# Fitting a Helical Minibinder to a DUF934 Protein

How do you grip a surface where charged and oily side chains sit side by side? This site on a DUF934 domain-containing protein from Pontibacterium mixes glutamates and an aspartate with leucine, valine and proline. Covering nonpolar groups is usually favorable, but covering a carboxylate costs it its water, so a binder has to offer something in return.

Target sequence: MPHILKNGSVQLDNWLMVAEEAAEPNSLTQGQLILPIEQWLKLQPDFEGLEHTPGFWLDAGQVTDEMEVVINAAPVVAIRFTSFTDGTGFSDASLVRETFGFTGELRATGALLPDQVPYLLRCGFDAIVLSEQKDLEQALQLLSLSAESYQGSVTSPRTPFHRRTQKLS

The starting binder has 66 residues and meets the site with two helices: MSEEKFRRALRRFLRDVRRAVERYREKQRRAARSGDPEERREILRRFLLLLRYHINKFISFLRRNA

Predicted complex (target, then binder):
């Protein structure tokens, strides 16, 4: 079971991200699946009665307004970043949270670096998948430094707290 | 099923389909400018799956409320 950064901690990921090959209907009863969005759409009639309604994933840059109903119907939506330098996944998250009002789990996965995690969370992701344990630990450390900066101010100052906070510690 | 409940569901379905059609047309216009035929096929495939999703959802609503 891979690990995921969620709710400020590293925990086991109970969801299995399914590759673009189709999962057969009988595999839908075998746990918590995150299907490619086209497979999710195709198999949706088979979801009734399942213990775990599947989530879906799509590549960054593919969220547009006609997806609102579909996104709000899923328990988990994952955005797969295809490049470290492509900012479209951040815009996708803002659209999903701010315009569509999605309250489920919004995951970032794929080509991610730990340094991006505080910004990913600000954009509306609440679960971050990193491929290596050391990257998850580094992301936790970055989040701990952000929490210390916020805790050290009654208002959330807009300056680079990380640099200032480390000089004072 | 009440007539008002049916009319609300029908209006929502028609709105969802209209939005999907409008976005499909916009994406196809952009894809025509780029000239990538695989992109045009992918846009069509996703549109048809999304249309089917809305139809199935509406049919399920009708069956549950028959």
């Amino acid at each position: 079971m891979p690990h995921i950064l969620k709710n400020g901690s590293v925990q086991l990921d109970n969801w299995l991200m399914v590759a673009e090959e189709a999962a057969e209907p009988n595999s839908l009863t075998q746990g918590q699946l995150i299907l490619p969005i086209e497979q999710w759409l195709k198999l949706q009639p088979d979801f009734e009665g399942l213990e775990h309604t599947p989530g879906f994933w799509l590549d960054a840059g593919q969220v547009t307004d006609e997806m609102e109903v579909v996104i709000n119907a899923a328990p988990v939506v994952a955005i797969r970043f295809t490049s470290f330098t492509d900012g479209t996944g951040f815009s996708d998250a803002s659209l999903v949270r701010e315009t569509f009002g999605f309250t489920g789990e919004l995951r970032a996965t794929g080509a991610l670096l730990p340094d991006q995690v505080p910004y990913l969370l600000r954009c509306g992701f609440d679960a971050i998948v990193l491929s290596e344990q050391k990257d998850l630990e580094q992301a936790l450390q970055l989040l701990s430094l952000s929490a210390e900066s916020y805790q050290g101010s009654v208002t959330s100052p807009r300056t680079p707290f990380h640099r200032r906070t480390q000089k004072l510690s | 099923m009440s007539e008002e409940k049916f009319r609300r569901a029908l209006r929502r379905f028609l709105r969802d389909v209209r939005r999907a059609v409008e976005r499909y047309r916009e994406k196809q216009r952009r894809a025509a400018r780029s000239g990538d035929p695989e992109e045009r096929r992918e846009i069509l495939r996703r549109f048809l799956l999304l249309l089917r999703y809305h139809i199935n959802k509406f049919i399920s609503f009708l069956r549950r409320n028959a």

All structures and effects on binding here come from computation, not experiment. Each design mutates one binder residue in the baseline, the best design so far.

## Helix 1 and the acidic patch

Problem: Binder Arg23 forms salt bridges with target Asp65 and Glu66 and rests against Thr64. Is p.Arg23Gln predicted to be beneficial, detrimental or neutral?

Solution: Strongly detrimental. The variant has no reliable placement on the target. Glutamine is shorter and uncharged, so losing the salt bridges is the likely cause.

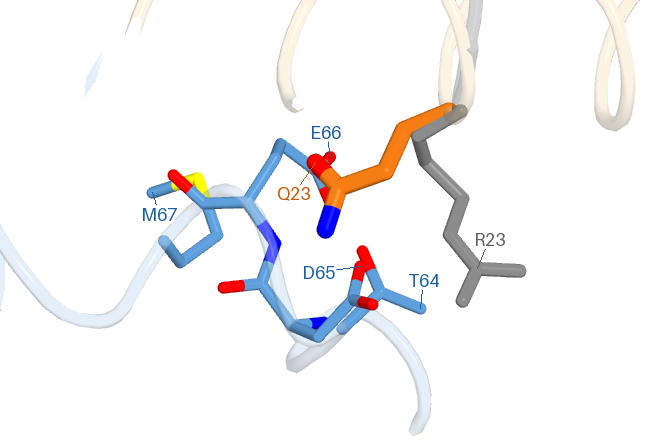
p.Arg23Gln overlaid on the baseline pose near target Thr64, Asp65, Glu66 and Met67, with the old side chain gray, the new one orange and target residues blue. Dashes in these pictures mark polar contacts in a single prediction; the text counts only contacts that most of the models share.

Problem: Binder Asp16 only grazes target Val69. Which way does predicted binding move with p.Asp16Ala?

Solution: Sharply downward, with no dependable pose. So faint a contact does not explain the loss.

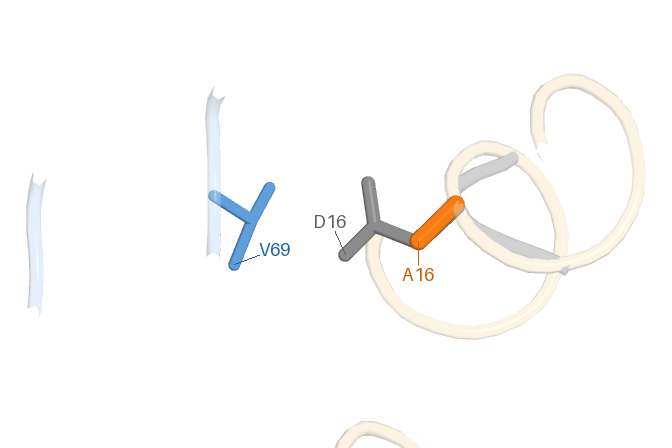
p.Asp16Ala overlaid on the baseline pose beside target Val69.

## Helix 2 near Val69, Glu66 and Pro45

Problem: Binder Lys57 also just brushes target Val69. After p.Lys57Ile, does predicted binding go down?

Solution: Yes, a long way, and the pose becomes uncertain. Isoleucine might seem a natural neighbor for valine, and the contacts leave this result unexplained.

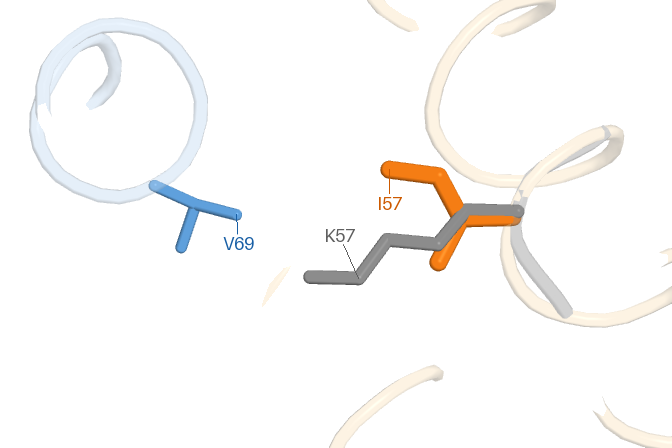
p.Lys57Ile overlaid on the baseline pose beside target Val69.

Problem: Binder Leu50 lies against target Glu66. Is p.Leu50Glu predicted to improve on the baseline?

Solution: No, it is a large step backward, without a convincing pose. A carboxylate here probably repels Glu66 while giving up leucine's nonpolar packing.

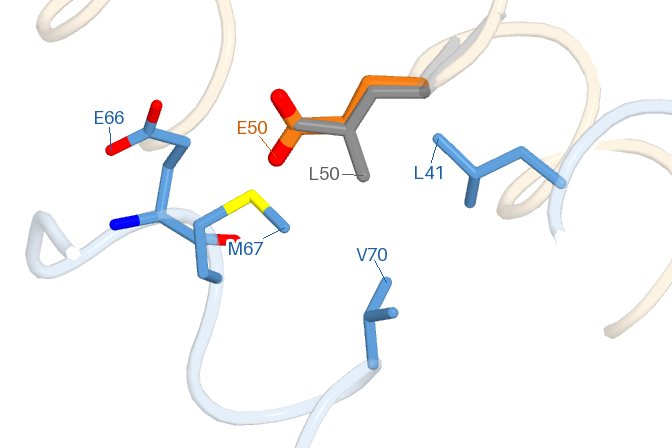
p.Leu50Glu overlaid on the baseline pose among target Leu41, Glu66, Met67 and Val70.

Problem: Binder Asn56 rests on target Pro45. With p.Asn56Leu, is the binder expected to become less sticky?

Solution: Yes, much less, and no clear pose emerges. Leucine could in principle suit the proline ring, but its extra bulk may not fit.

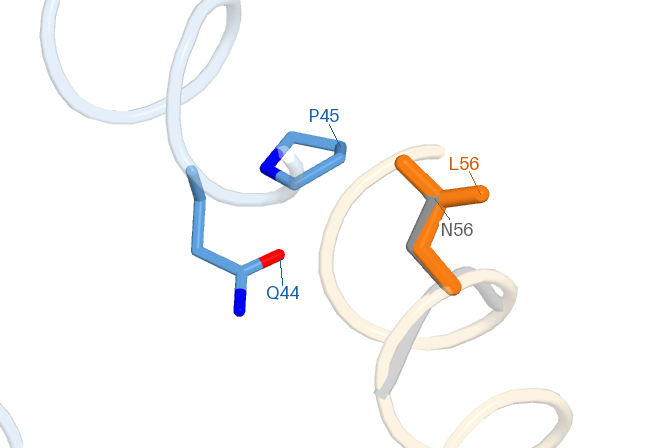
p.Asn56Leu overlaid on the baseline pose near target Gln44 and Pro45.

Problem: p.Asn56Glu replaces the same neighbor of target Pro45 with an acid. Which label fits the prediction: beneficial, detrimental or neutral?

Solution: Detrimental, by a wide margin, again with an unresolved pose. An oily and a charged replacement both fare badly, suggesting that asparagine's compact, neutral amide suits this spot.

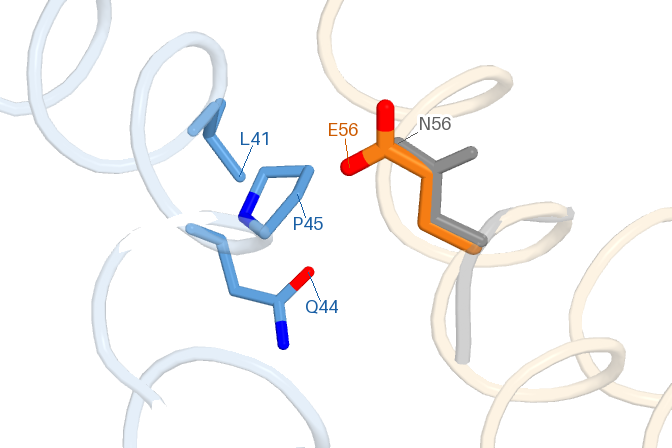
p.Asn56Glu overlaid on the baseline pose near target Leu41, Gln44 and Pro45.

## Helix 2 opposite Glu38

Problem: Binder Arg46 makes a salt bridge with target Glu38 and a hydrogen bond to Gln62. In which direction does p.Arg46His shift predicted binding?

Solution: Steeply downward. The binder adopts a different pose, with His46 against target Leu41. The short, mostly neutral ring probably cannot stand in for a long, flexible side chain.

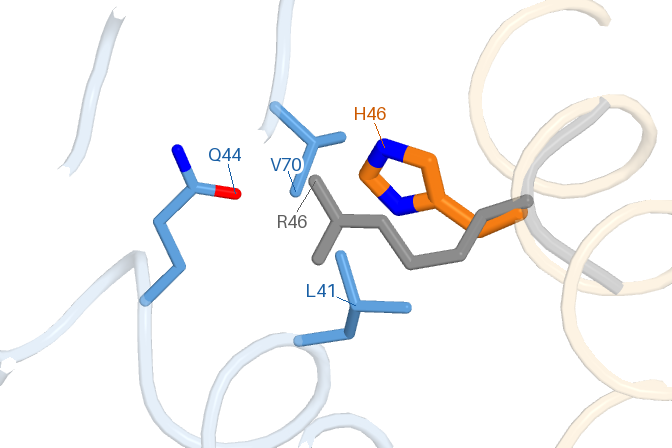
p.Arg46His near target Leu41, Gln44 and Val70, with the earlier binder overlaid on the new pose.

Problem: p.Arg46Met replaces that same partner of target Glu38 and Gln62 with an uncharged chain. Does predicted binding fall?

Solution: No, it rises, and this design becomes the baseline. Met46 lies against target Glu38, and binder Leu50 gains contact with target Leu41. Methionine keeps much of arginine's reach and flexibility, and its nonpolar packing apparently outweighs the lost polar bonds.

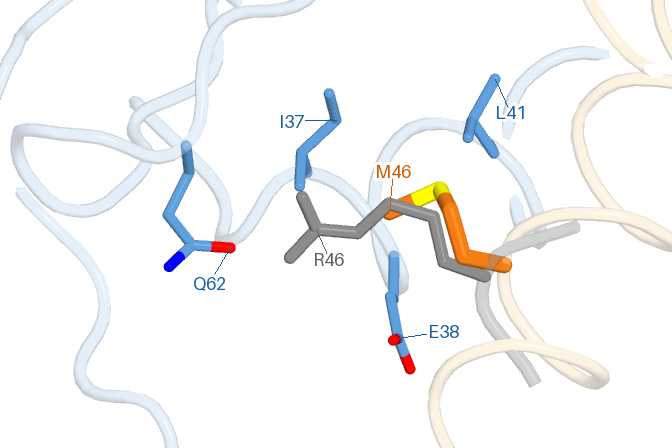
p.Arg46Met among target Ile37, Glu38, Leu41 and Gln62.

## Around Thr64, Glu38 and Val69

Problem: Binder Lys27 touches and hydrogen-bonds to target Thr64 and forms a salt bridge with Glu66. Is p.Lys27Arg a predicted improvement on the baseline?

Solution: No, it is a major setback, leaving no trustworthy pose. The charge is preserved, so the bulkier, flat guanidinium group may be the wrong shape for this spot.

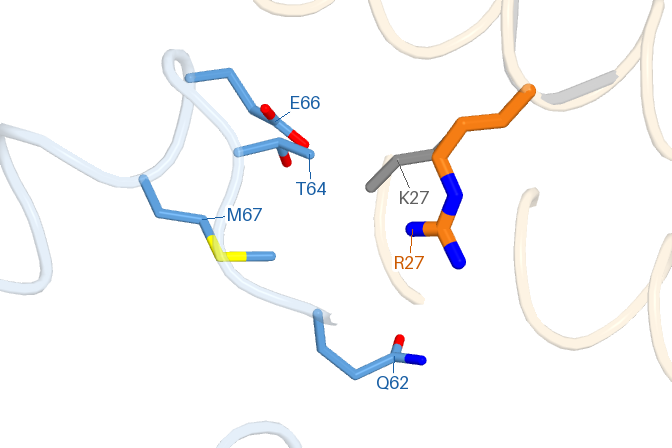
p.Lys27Arg overlaid on the baseline pose near target Gln62, Thr64, Glu66 and Met67.

Problem: Binder Glu42 has no consistent contact with the target. Does p.Glu42His make the modelled binder less sticky?

Solution: No, it is predicted to be stickier, and the new baseline carries both His42 and Met46. His42 hydrogen-bonds to target Glu38. The gain plausibly comes from that bond, from removing a negative charge near the target's carboxylate, or both.

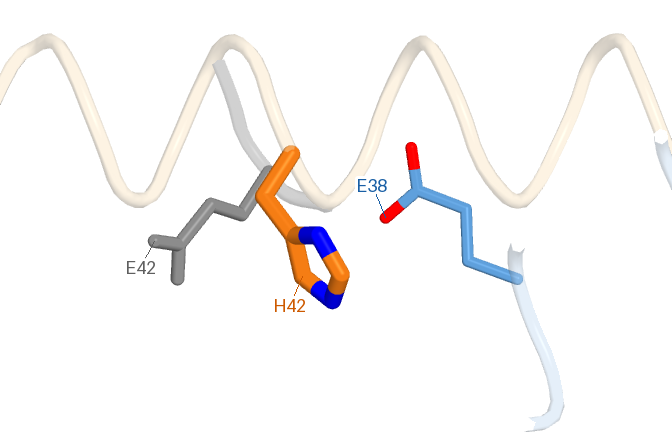
p.Glu42His beside target Glu38.

Problem: Binder His54 sits against target Val69. Would you label the predicted effect of p.His54Ala beneficial, detrimental or neutral?

Solution: Neutral, so the baseline keeps His54. Ala54 makes no lasting contact, and binder Tyr53 loses target Leu41. However, binder Asp16 and Tyr53 now pack against Val69, and binder Arg15 gains a salt bridge to target Glu68. These gains seem to offset the losses.

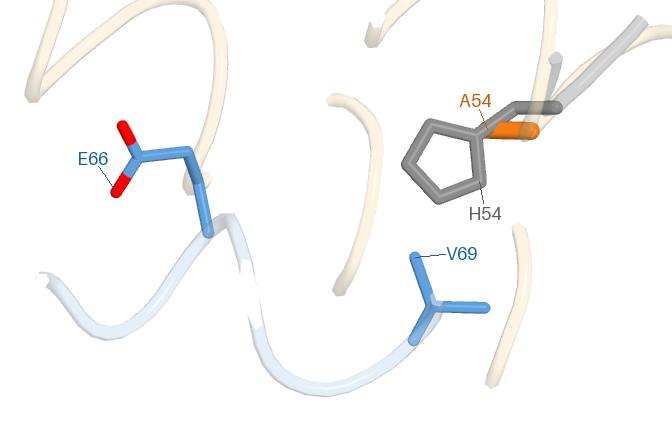
p.His54Ala near target Glu66 and Val69.

## Helix 1 along Thr64, Asp65 and Glu66

Problem: p.Lys27Thr replaces the binder lysine that links target Thr64 and Glu66. Which way does predicted binding go?

Solution: Far downward. Thr27 has no stable target contact, binder Arg19 stops packing against target Asp65, and binder Met46 loses target Ile37. Threonine lacks reach and charge. Taken with the arginine result, this suggests that the position needs lysine's shape as well as its charge.

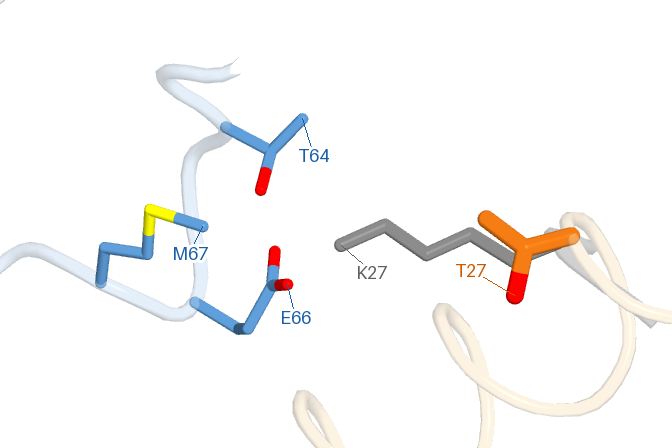
p.Lys27Thr near target Thr64, Glu66 and Met67.

Problem: In the current baseline, binder Arg23 forms a salt bridge with target Asp65 and leans on Glu66. Does predicted binding drop after p.Arg23Lys?

Solution: Yes, greatly. Lys23 still touches Glu66 but misses the salt bridge, and binder Arg19 loses its packing against both acids. Since glutamine also fares badly, the position probably needs the reach and multiple hydrogen-bond donors of arginine.

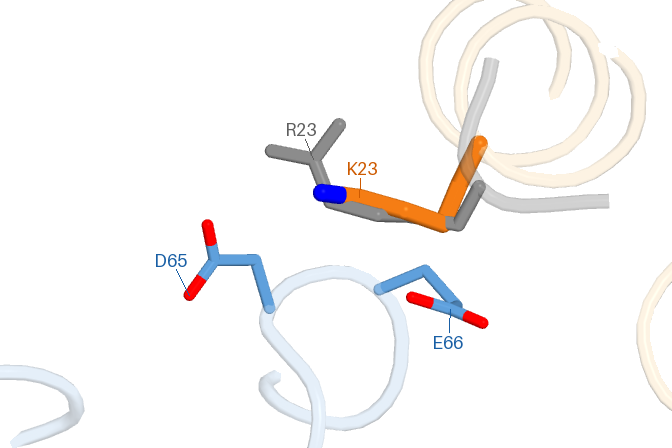
p.Arg23Lys beside target Asp65 and Glu66.

## Helix 2 along Ile37 to Pro45

Problem: Binder Met46 now nestles against target Ile37, Glu38 and Leu41. Is p.Met46Gln expected to improve on the baseline?

Solution: No, it falls far behind. Gln46 touches and hydrogen-bonds to Glu38 but leaves Ile37 and Leu41, while binder Lys27 loses its hold on target Thr64. One new hydrogen bond seems poor compensation for the nonpolar packing.

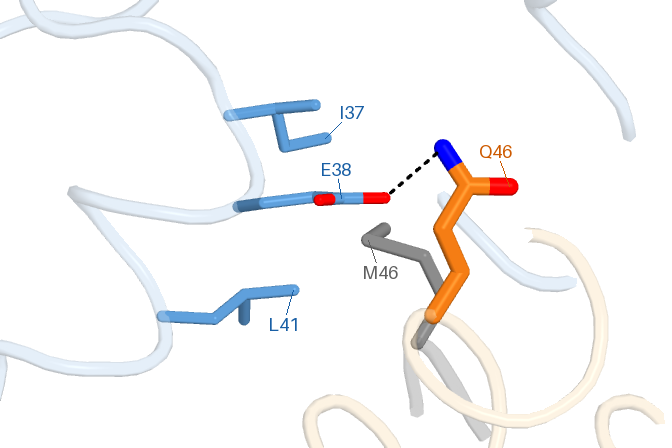
p.Met46Gln among target Ile37, Glu38 and Leu41.

Problem: p.Met46Glu puts an acid in place of the methionine touching target Ile37, Glu38 and Leu41. Is the binder predicted to be less sticky?

Solution: Yes, far less, and its placement is uncertain. Glutamate probably repels Glu38 and suits neither oily neighbor. Across all five residues seen at position 46, the predictions point to a flexible, nonpolar chain as the closest fit.

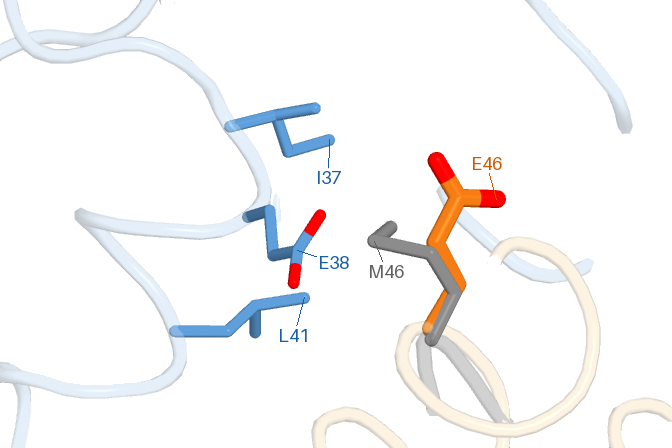
p.Met46Glu overlaid on the baseline pose among target Ile37, Glu38 and Leu41.

Problem: Binder Arg52 hydrogen-bonds to the backbone of target Leu41 and Lys42 and touches Pro45. Is p.Arg52Trp beneficial, detrimental or neutral for predicted binding?

Solution: Neutral, and Arg52 stays. Trp52 retains both backbone hydrogen bonds and packs against Lys42 and Pro45, while binder Asn56 regains contact with Pro45. Both side chains offer a flat group with an NH donor, which may make the charge dispensable here.

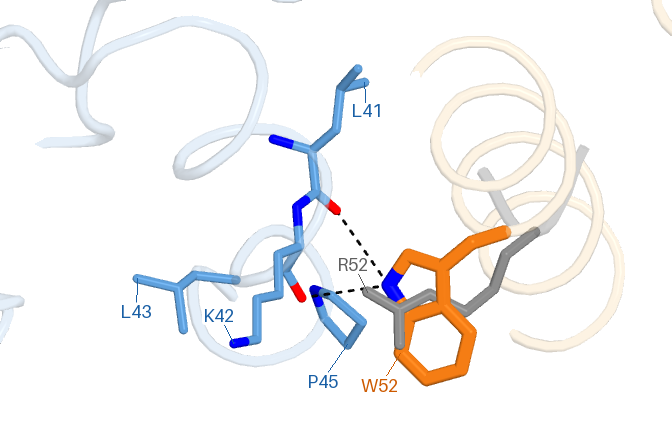
p.Arg52Trp near target Leu41, Lys42, Leu43 and Pro45.

Problem: Binder Leu49 presses against target Leu41 and Lys42. In which direction does p.Leu49Arg move predicted binding?

Solution: Sharply downward, with no credible pose. Arginine likely disrupts the leucine-to-leucine packing and brings positive charge too close to Lys42.

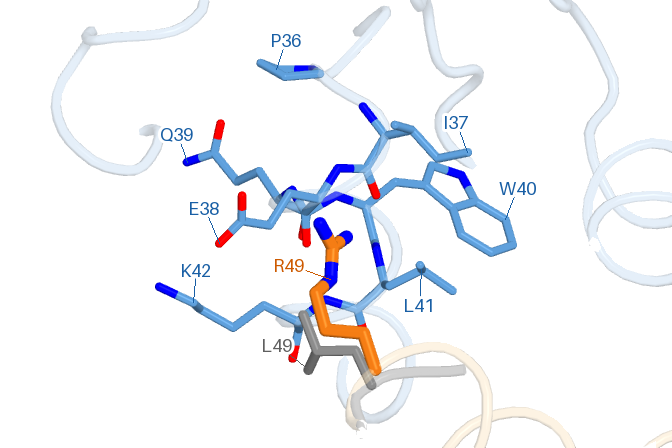
p.Leu49Arg overlaid on the baseline pose beside target residues Pro36 through Lys42.

## What the target asks of a binder

The best design combines p.Glu42His and p.Arg46Met. It has a confidently modelled interface and is predicted to bind far better than the starting design.

Final sequence: MSEEKFRRALRRFLRDVRRAVERYREKQRRAARSGDPEERRHILRMFLLLLRYHINKFISFLRRNA

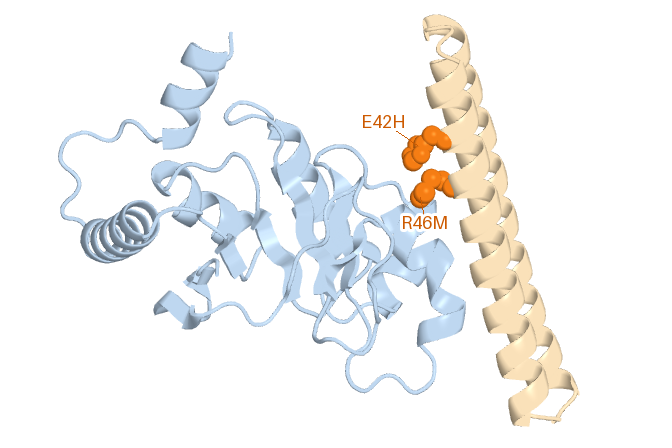
The final complex, with the target pale blue, the binder pale orange and the side chains changed by p.Glu42His and p.Arg46Met as orange spheres.

On binder helix 1, the predictions favor specific positive side chains: arginine at 23 for target Asp65, and lysine at 27 for Thr64 and Glu66. Binder Arg19, never mutated, adds a salt bridge to Glu68 and a hydrogen bond to the Asp65 backbone.

On helix 2, they favor nonpolar side chains in the middle: methionine at 46 against target Ile37, Glu38 and Leu41, leucine at 49 against Leu41 and Lys42, and leucine at 50 against Glu66. The untested binder Tyr53 covers target Trp40, Leu41, Gln44 and Val70. Target Glu38 finds polar partners in binder His42 and the untested Arg45. There is some freedom at binder position 52, which accepts tryptophan, and at 54, which accepts alanine.

The predictions argue against acids at binder positions 42, 46, 50 and 56, histidine or glutamine at 46, arginine at 49, and exchanging lysine and arginine at 23 or 27. They also favor keeping binder Asp16, Asn56 and Lys57, where every replacement tried is costly despite their modest contacts.